The target was the conjugal transfer protein TraD from Candidatus Binataceae.

Target sequence: MSNNANAIQNGNGNGHHSHEQGLRVHHLANLGGLIAIAGLDLEPPDFLLGALLSVAEEARKLRAEQRAQVASIGRKKLDERATGKRAWKSWQRARDLHALTLSTNQVRDIIEALGGHAPESPAHLVLALSQALTEAADEAN

Starting minibinder sequence: MFVTLYFSPPPPRMPRTPLEFLREFLRSLSGLRLTIVSEGEVPEEEREIAEGFIEVVARVAAERR

Modelled complex:
């Protein structure tokens, strides 16, 4: 496993080559992350390569507008991951708190954003929030 | 007034999507309470958690469109 990284280093004895090899290895690792985000990191290598070759052939035919449309799909997925990652880190840091505090206005906004009806009475907000969150998580839509 | 959601520590695996985050959060949820809290400031750590949670909700809502 680590042998591949060592082989790369052994192939470059020159200082300029070593610097360029370090940047290339980092770049390749970042690209591997995109494969994992796409859900393909557990595919057999021969299938993954074949799929990428097919995608590359099609990508070379795309016009700028088509490339921008494809890029927007990737940007949306990256934004979704970043959102979840930030919330997750905040949640981990709050371990000792074991609590999340929302104003009643924030609760109403959440309920309505999820398609629920935000009650006027604060006494009913807890149930309405619980229902809206449960429905959203159950993929009822 | 405020609503406080109580939860257990998050699972070790990072959620991949806002919807997956919401499911894990609900699984960890142990209670909700309406509280009368002074109109003072919410601690910064709690505020950051709330902002992250609200952003997750916004993304889930947007996906349903």
């Amino acid at each position: 496993m680590s042998n591949n990284a060592n082989a790369i280093q052994n192939g470059n004895g020159n200082g300029h080559h070593s610097h360029e090899q370090g940047l290339r290895v980092h770049h390749l690792a970042n690209l591997g992350g995109l494969i994992a985000i796409a859900g393909l990191d557990l595919e057999p290598p021969d299938f993954l390569l074949g799929a990428l070759l097919s995608v590359a052939e099609e990508a070379r035919k795309l016009r700028a507008e088509q490339r921008a449309q494809v890029a927007s799909i990737g940007r949306k997925k990256l934004d979704e991951r970043a959102t979840g990652k930030r919330a997750w880190k905040s949640w981990q840091r709050a371990r000792d708190l074991h609590a999340l505090t929302l104003s009643t206005n924030q609760v109403r906004d959440i309920i309505e954003a999820l398609g629920g009806h935000a009650p006027e009475s604060p006494a009913h907000l807890v149930l309405a929030l619980s229902q809206a969150l449960t429905e959203a998580a159950d993929e009822a839509n | 007034m405020f609503v406080t959601l109580y939860f257990s520590p998050p699972p070790p695996r990072m959620p991949r999507t806002p919807l997956e985050f919401l499911r894990e959060f609900l699984r960890s949820l142990s209670g909700l309470r309406l509280t009368i809290v002074s109109e003072g400031e919410v601690p910064e750590e709690e505020r950051e958690i709330a902002e992250g949670f609200i952003e997750v909700v916004a993304r889930v809502a947007a996906e349903r469109r």

All structures and binding outcomes described here are predictions drawn from a modelled interface, and none was measured.

In trial 1, one change was made to the binder: Ala61→Trp. Predicted binding declined. Ala61, in the binder's second helix, had rested against target Ala113, whereas the tryptophan variant could not be placed reliably on the target. An indole may be too bulky for this close approach. The starting design remained the parent sequence.

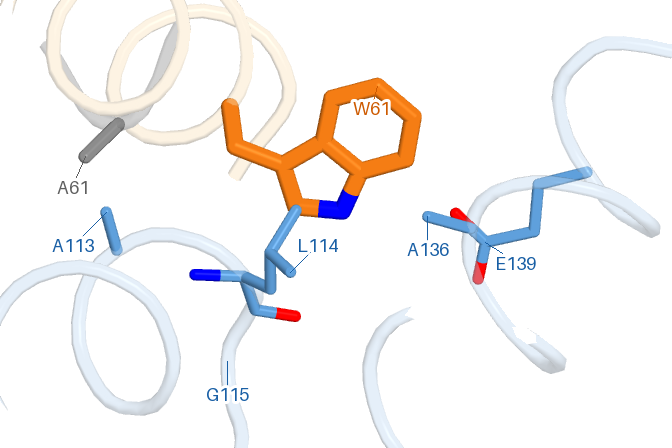
Ala61→Trp, with the old side chain in gray, the new one in orange, and target residues including Ala113, Leu114 and Ala136 in blue. These views use one predicted model apiece and draw its polar contacts as dashes; the text follows the consensus of the predictions, so the two can differ.

For predicted binding, Arg13→Leu in trial 2 was inconsequential. Arginine and leucine alike only grazed target Trp88 from this loop position, which suggested that neither a charge nor a hydrophobic side chain had much to engage there. The mutation was not kept.

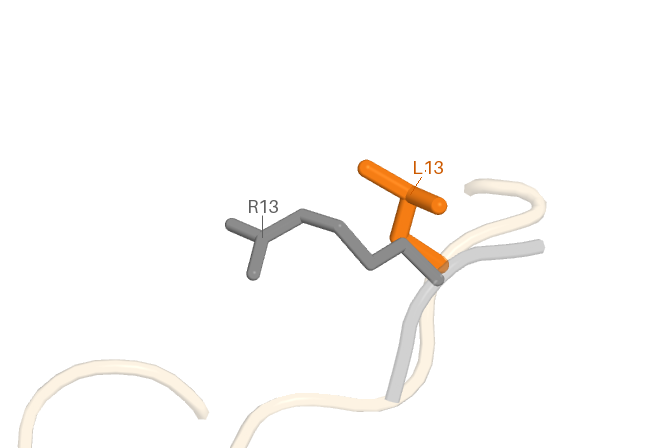
Arg13→Leu, with no target residue near enough to be drawn.

Trial 3 tested Pro10→Tyr + Arg16→Glu. The predicted outcome was essentially no change in affinity. Binder Pro10 had lain against target Trp91 and Gln92, while the tyrosine instead formed a backbone hydrogen bond to target Arg95. Further along the loop, Glu16 lost the arginine's marginal contact with target Arg81. The separate effects were unresolved, and neither mutation was retained.

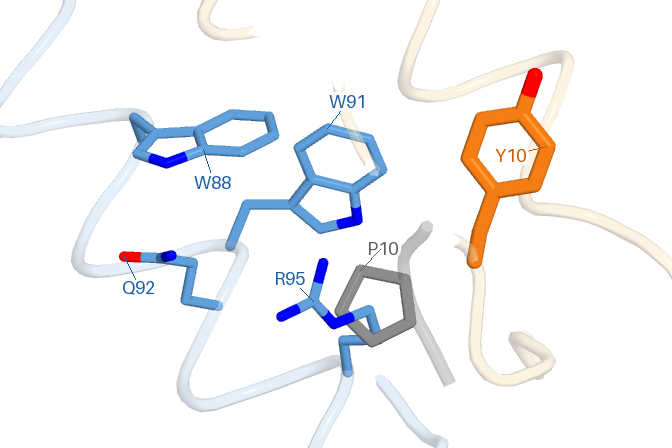
Pro10→Tyr beside target Trp88, Trp91, Gln92 and Arg95.

Trial 4 introduced Met14→Glu. The result was a large improvement in predicted binding. The glutamate preserved the methionine's packing against target Lys85 and Trp88 and added a salt bridge to target Arg81, so an acidic loop residue appeared to suit this basic patch. Binder Thr4 and Ser8 also gained hydrogen bonds to target Thr101 and Trp91, respectively. This variant became the parent sequence.

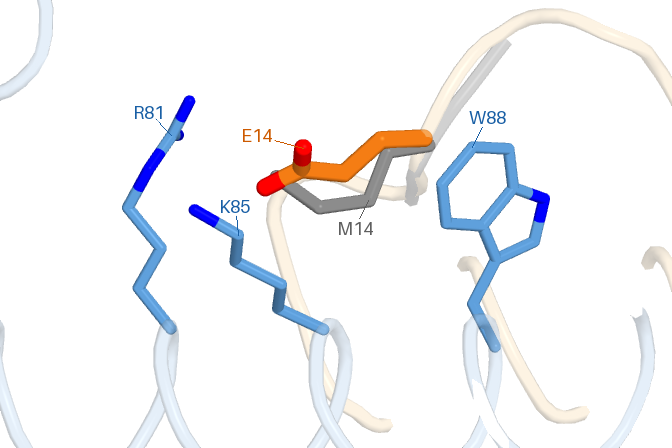
Met14→Glu with target Arg81, Lys85 and Trp88.

For modelled binding, Arg16→Ser in trial 5 was very harmful. Both loop residues merely brushed target Arg81, so the local contacts did not explain the decline. Elsewhere, binder Ser8 lost its backbone hydrogen bond to target Trp91 and binder Phe53 left target Leu133, although other packing formed. The parent sequence was kept.

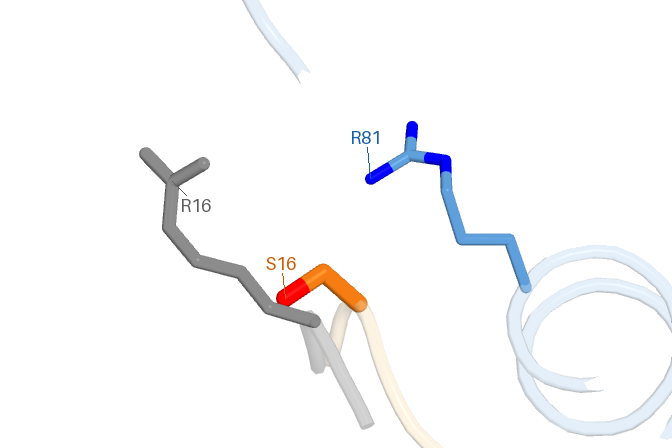
Arg16→Ser near target Arg81.

Trial 6 examined Pro9→Asn. The prediction was a loss of affinity. The proline had lightly touched target Trp91 and Arg95, and the asparagine made no consistent contact. Binder Thr4 and Ser8 also lost their hydrogen bonds to the target. Proline restricts the backbone and may have helped to hold this loop and the preceding strand in place. The mutation was discarded.

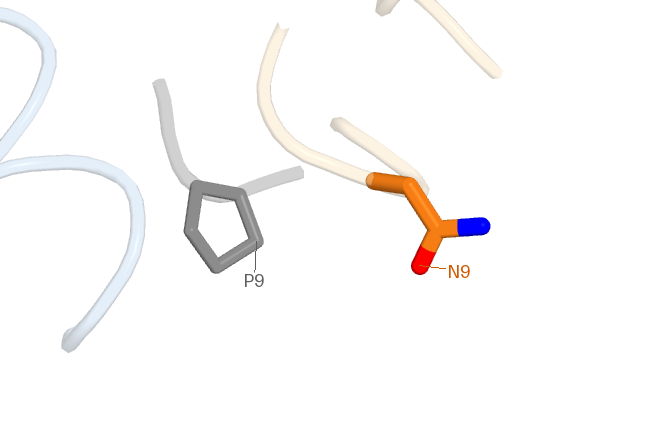
Pro9→Asn, with the earlier binder superimposed on the new pose and no target residue close enough to show.

In trial 7, the binder received Glu55→Trp. Predicted binding fell sharply. Glu55, in the second helix, had formed a salt bridge with target Arg86, whereas the tryptophan lay against target Glu80 and Gly84. Binder Ser8, Pro10 and Pro11 lost contacts as well. The new packing was apparently a poor substitute for the charge pair, and glutamate was retained.

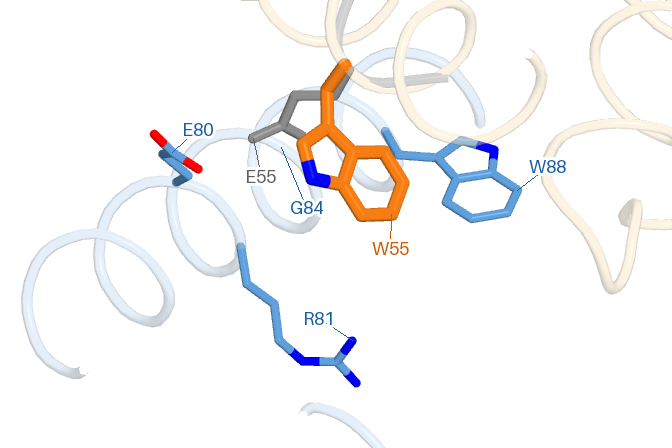
Glu55→Trp with target Glu80, Arg81, Gly84 and Trp88, the earlier binder overlaid on the new pose.

Leu5→Ala + Arg65→Tyr, in trial 8, was strongly detrimental to predicted binding. Leu5, in the binder's first strand, had paired its backbone with target Leu100 and packed against target Leu100 and Leu102. Alanine kept none of these contacts, while binder residue 65 had no stable contact in either form. Loss of a hydrophobic strand anchor was the likelier cause, although it was not isolated. Both mutations were dropped.

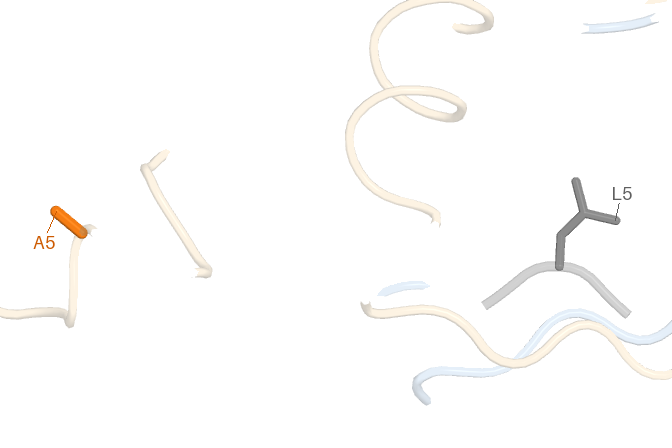
Leu5→Ala, with the earlier binder overlaid on the new pose and no target residue within drawing range.

Trial 9 tested Glu48→Asp. The computed outcome was no appreciable change in affinity. The shorter side chain gave up a salt bridge from the second helix to target Arg93 and only skimmed target Ser90. That bridge therefore seemed dispensable, but the mutation offered no advantage and was not adopted.

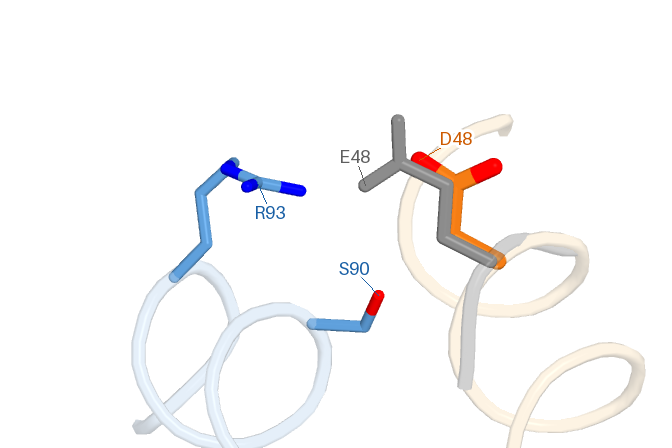
Glu48→Asp beside target Ser90 and Arg93.

The change in trial 10 was Leu26→Ile. Modelled binding declined. Both isomers packed against target Leu133 from the binder's first helix, but hydrogen bonds from binder Ser8 and Arg59 to target Trp91 and Thr83, respectively, disappeared. Isoleucine branches closer to the backbone and may have altered how the helix was seated. Leucine was kept.

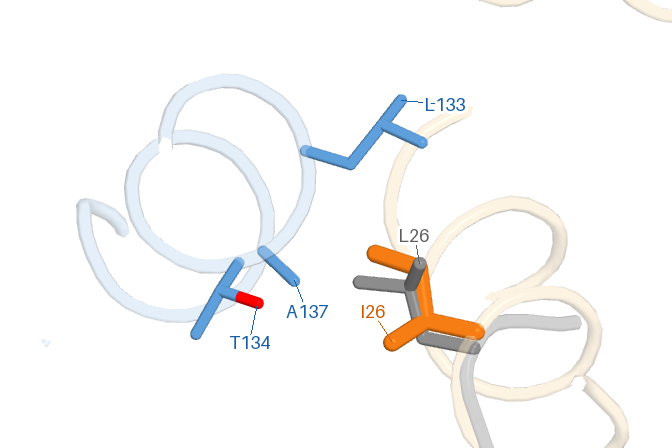
Leu26→Ile with target Leu133, Thr134 and Ala137.

For predicted binding, Ile49→Phe in trial 11 was beneficial. From the second helix, phenylalanine contacted the same target residues as isoleucine had: Ser90, Trp91, Ala94 and Leu100. The larger ring plausibly filled this mostly hydrophobic site more completely. Binder Phe7, Pro43 and Phe53 also gained packing against target Ala94, Leu97 and Leu100, respectively. The mutation joined Glu14 in the parent sequence.

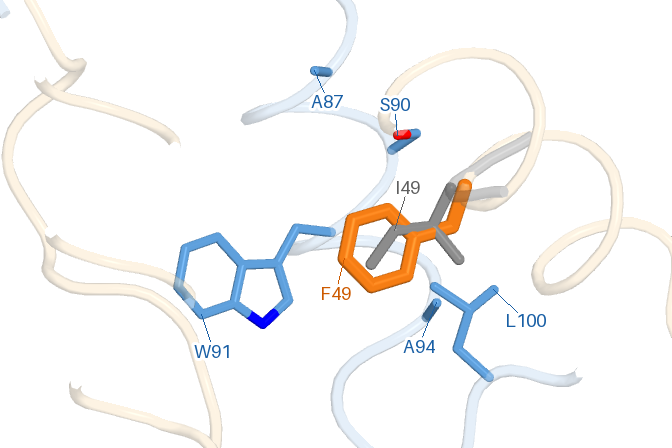
Ile49→Phe among target Ala87, Ser90, Trp91, Ala94 and Leu100.

Trial 12 repeated Arg16→Ser in the new parent sequence. The prediction was an essentially unchanged affinity. Again, both residues made only glancing contact with target Arg81. The contrast with trial 5 suggested that the earlier penalty depended on the sequence background or on variability in the modelling. The mutation was not carried forward.

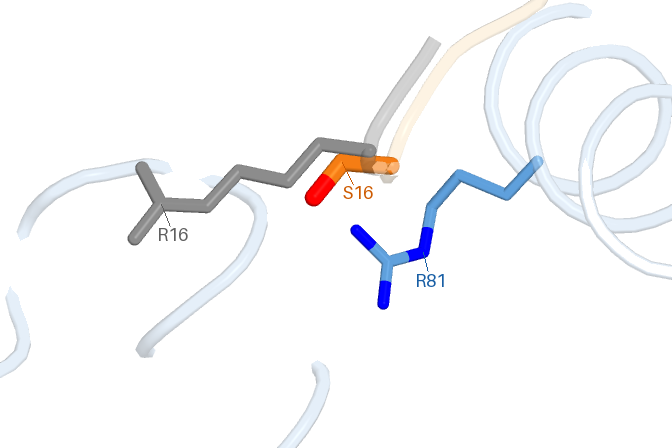
Arg16→Ser alongside target Arg81.

Two changes were made in trial 13: Phe21→Gln + Leu26→Phe. The result was a large decline in predicted binding. In the binder's first helix, Phe21 had nestled against target Ala87, Trp88 and Trp91, and Leu26 against target Leu133. The variant had no dependable bound arrangement. Lost aromatic packing, crowding at binder position 26, or both could have been responsible, and the pair was rejected.

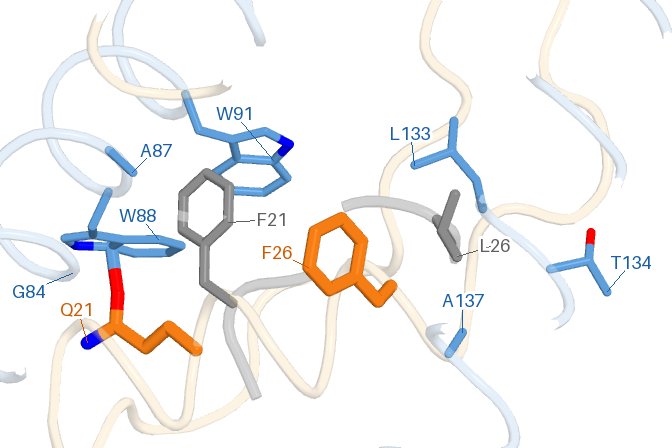
Phe21→Gln + Leu26→Phe with target residues including Ala87, Trp88, Trp91 and Leu133.

For computed binding, Pro10→Phe in trial 14 was very harmful. The proline's packing against target Trp91 and Gln92 vanished, the phenylalanine found no lasting partner, and binder Ser8 and Pro11 lost backbone hydrogen bonds to the target. Tyrosine had been tolerated here alongside Arg16→Glu, so proline was not strictly required; that variant's hydrogen bond to target Arg95 may have compensated. The parent sequence was unchanged.

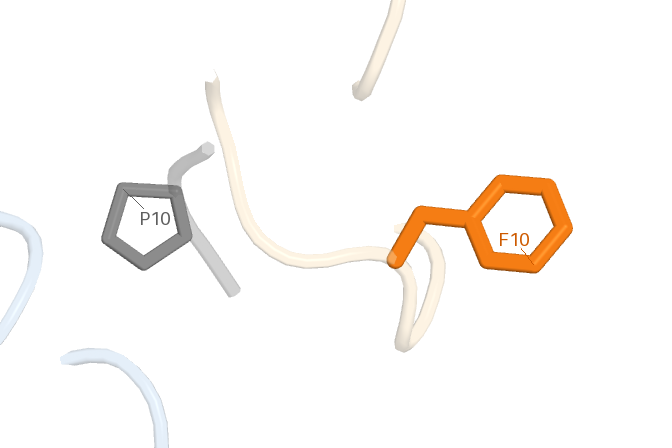
Pro10→Phe, with the earlier binder superimposed on the new pose and no target residue near enough to appear.

Trial 15 examined Glu14→Pro. The predicted outcome was a large loss of affinity. Glu14 had bridged to target Arg81 and packed against target Lys85 and Trp88, whereas the proline variant could not be positioned with confidence. Proline both removed the charge and constrained the loop, and either could have contributed. Glutamate was retained.

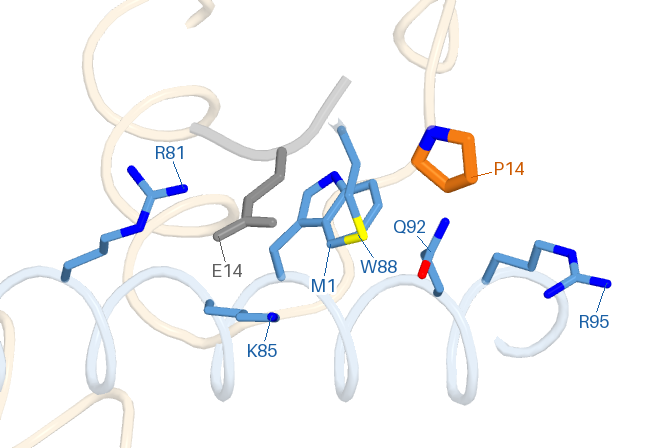
Glu14→Pro, with the variant overlaid on the earlier design's pose near target residues including Arg81, Lys85 and Trp88.

Trial 16 introduced Glu46→Asn + Gly52→Ala, both in the second helix. Predicted binding improved. Asn46 kept a hydrogen bond to the backbone of target Thr101 and packed against that residue, but gave up the glutamate's other bond to it and its contacts with target Leu97 and Leu100. Ala52 settled against target Ala87, which glycine had scarcely reached, and binder Glu14 gained a salt bridge to target Lys85. Alanine may also have steadied the helix, but neither mutation could be credited alone. Both entered the parent sequence.

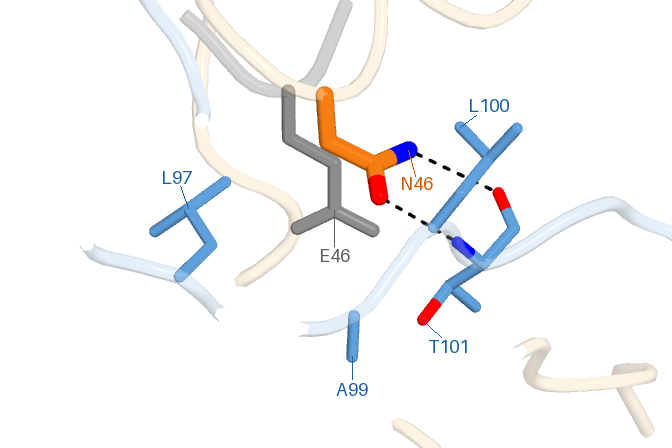
Glu46→Asn with target Leu97, Ala99, Leu100 and Thr101.

Tyr6→Arg + Ser8→Arg, in trial 17, made little difference to predicted binding. Tyr6, in the first strand, had packed against target Ala99, and Ser8, just beyond it, had made a backbone hydrogen bond to target Trp91. The arginines made only faint contacts. The Ser8 bond had also disappeared in several poorer variants, but this result suggested that its loss alone did not explain them. Neither mutation was kept.

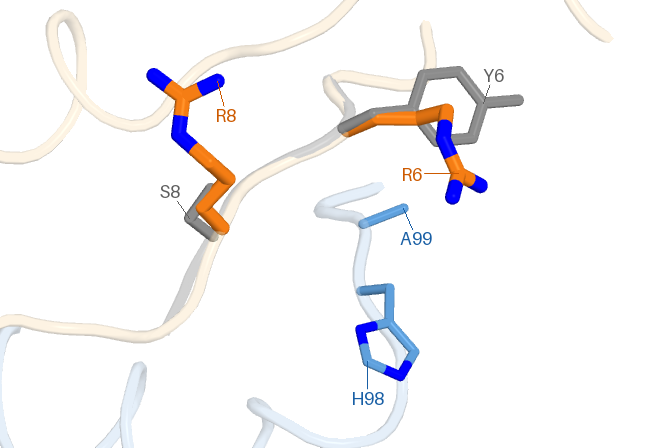
Tyr6→Arg + Ser8→Arg near target His98 and Ala99.

Trial 18 again tested Arg16→Ser. The computed affinity was about the same as that of the parent sequence. Contact with target Arg81 stayed marginal. Binder Glu14 lost its salt bridges to target Arg81 and Lys85 without an evident penalty, a reason not to ascribe its benefit to those bridges alone. Arginine was retained.

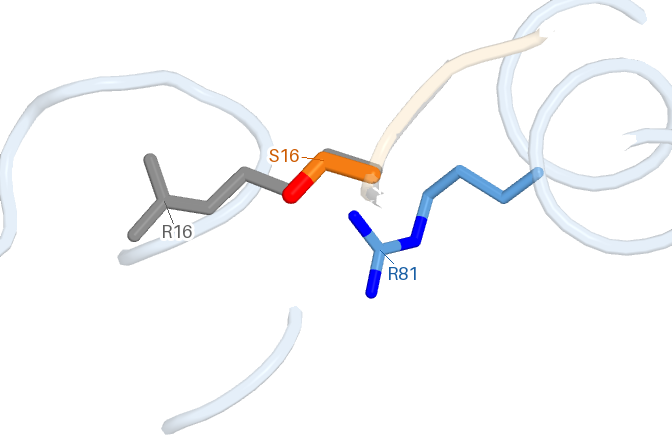
Arg16→Ser shown with target Arg81.

In trial 19, the binder received Phe7→Leu. Predicted binding was essentially unchanged. Phe7, in the first strand, had touched target Trp91, Ala94, Arg95, His98, Ala99 and Leu100. Leucine packed only against target Trp91 and Ala99 but preserved the backbone pairing with target His98, which apparently sufficed. The mutation was not adopted.

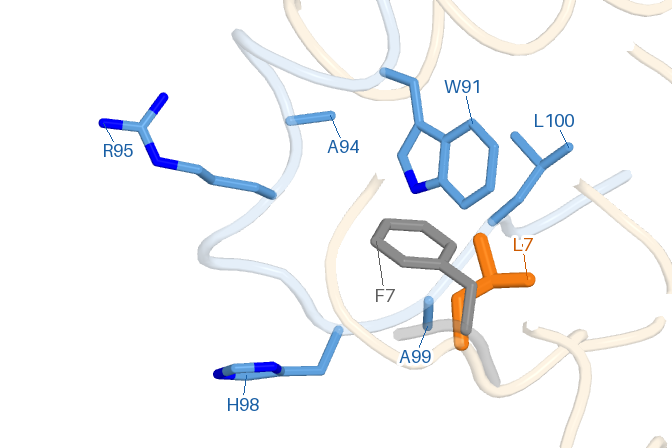
Phe7→Leu among target Trp91, Ala94, Arg95, His98, Ala99 and Leu100.

The best design was that of trial 16, carrying Met14→Glu + Glu46→Asn + Ile49→Phe + Gly52→Ala. Its interface was modelled with confidence, and its predicted binding was far better than that of the starting design.

Final sequence: MFVTLYFSPPPPREPRTPLEFLREFLRSLSGLRLTIVSEGEVPEENREFAEAFIEVVARVAAERR

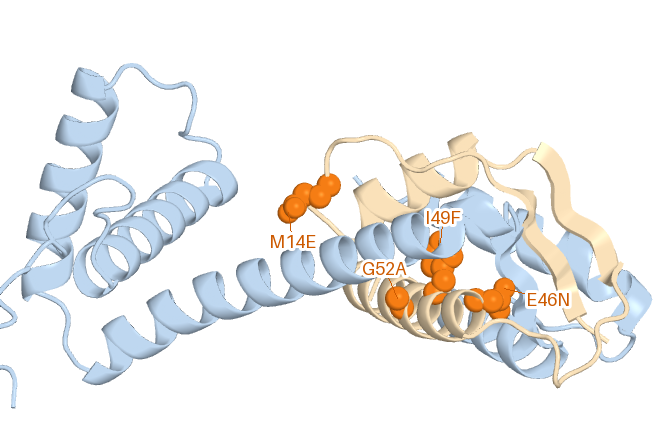
The whole final complex, with the target in pale blue, the binder in pale orange and the side chains that differ from the start as orange spheres.

Overall, the predictions favored a binder that paired its first strand, through Val3, Leu5 and Phe7, with the backbone of target Leu102, Leu100 and His98, with leucine also accepted at binder position 7. They favored hydrophobic cover over target Trp88, Trp91, Leu100 and Leu133, supplied by binder Phe21, Phe25, Leu26, Phe49 and Phe53. Shape appeared to matter, since phenylalanine at position 49 and leucine at position 26 each outperformed isoleucine. Around this core, the preferred binder had glutamate at position 14, facing target Arg81 and Lys85, glutamate at position 55, facing target Arg86, and the combination of Asn46 and Ala52 beside target Thr101 and Ala87.

The binder changes tried at positions 6, 8, 13 and 48 made little predicted difference, and position 16 gave inconsistent results with no gain. The predictions disfavored tryptophan at binder positions 55 and 61, asparagine in place of Pro9, phenylalanine in place of Pro10, and proline at position 14. On the evidence of paired mutations only, they also argued against shrinking binder Leu5, and against making Phe21 polar while enlarging Leu26.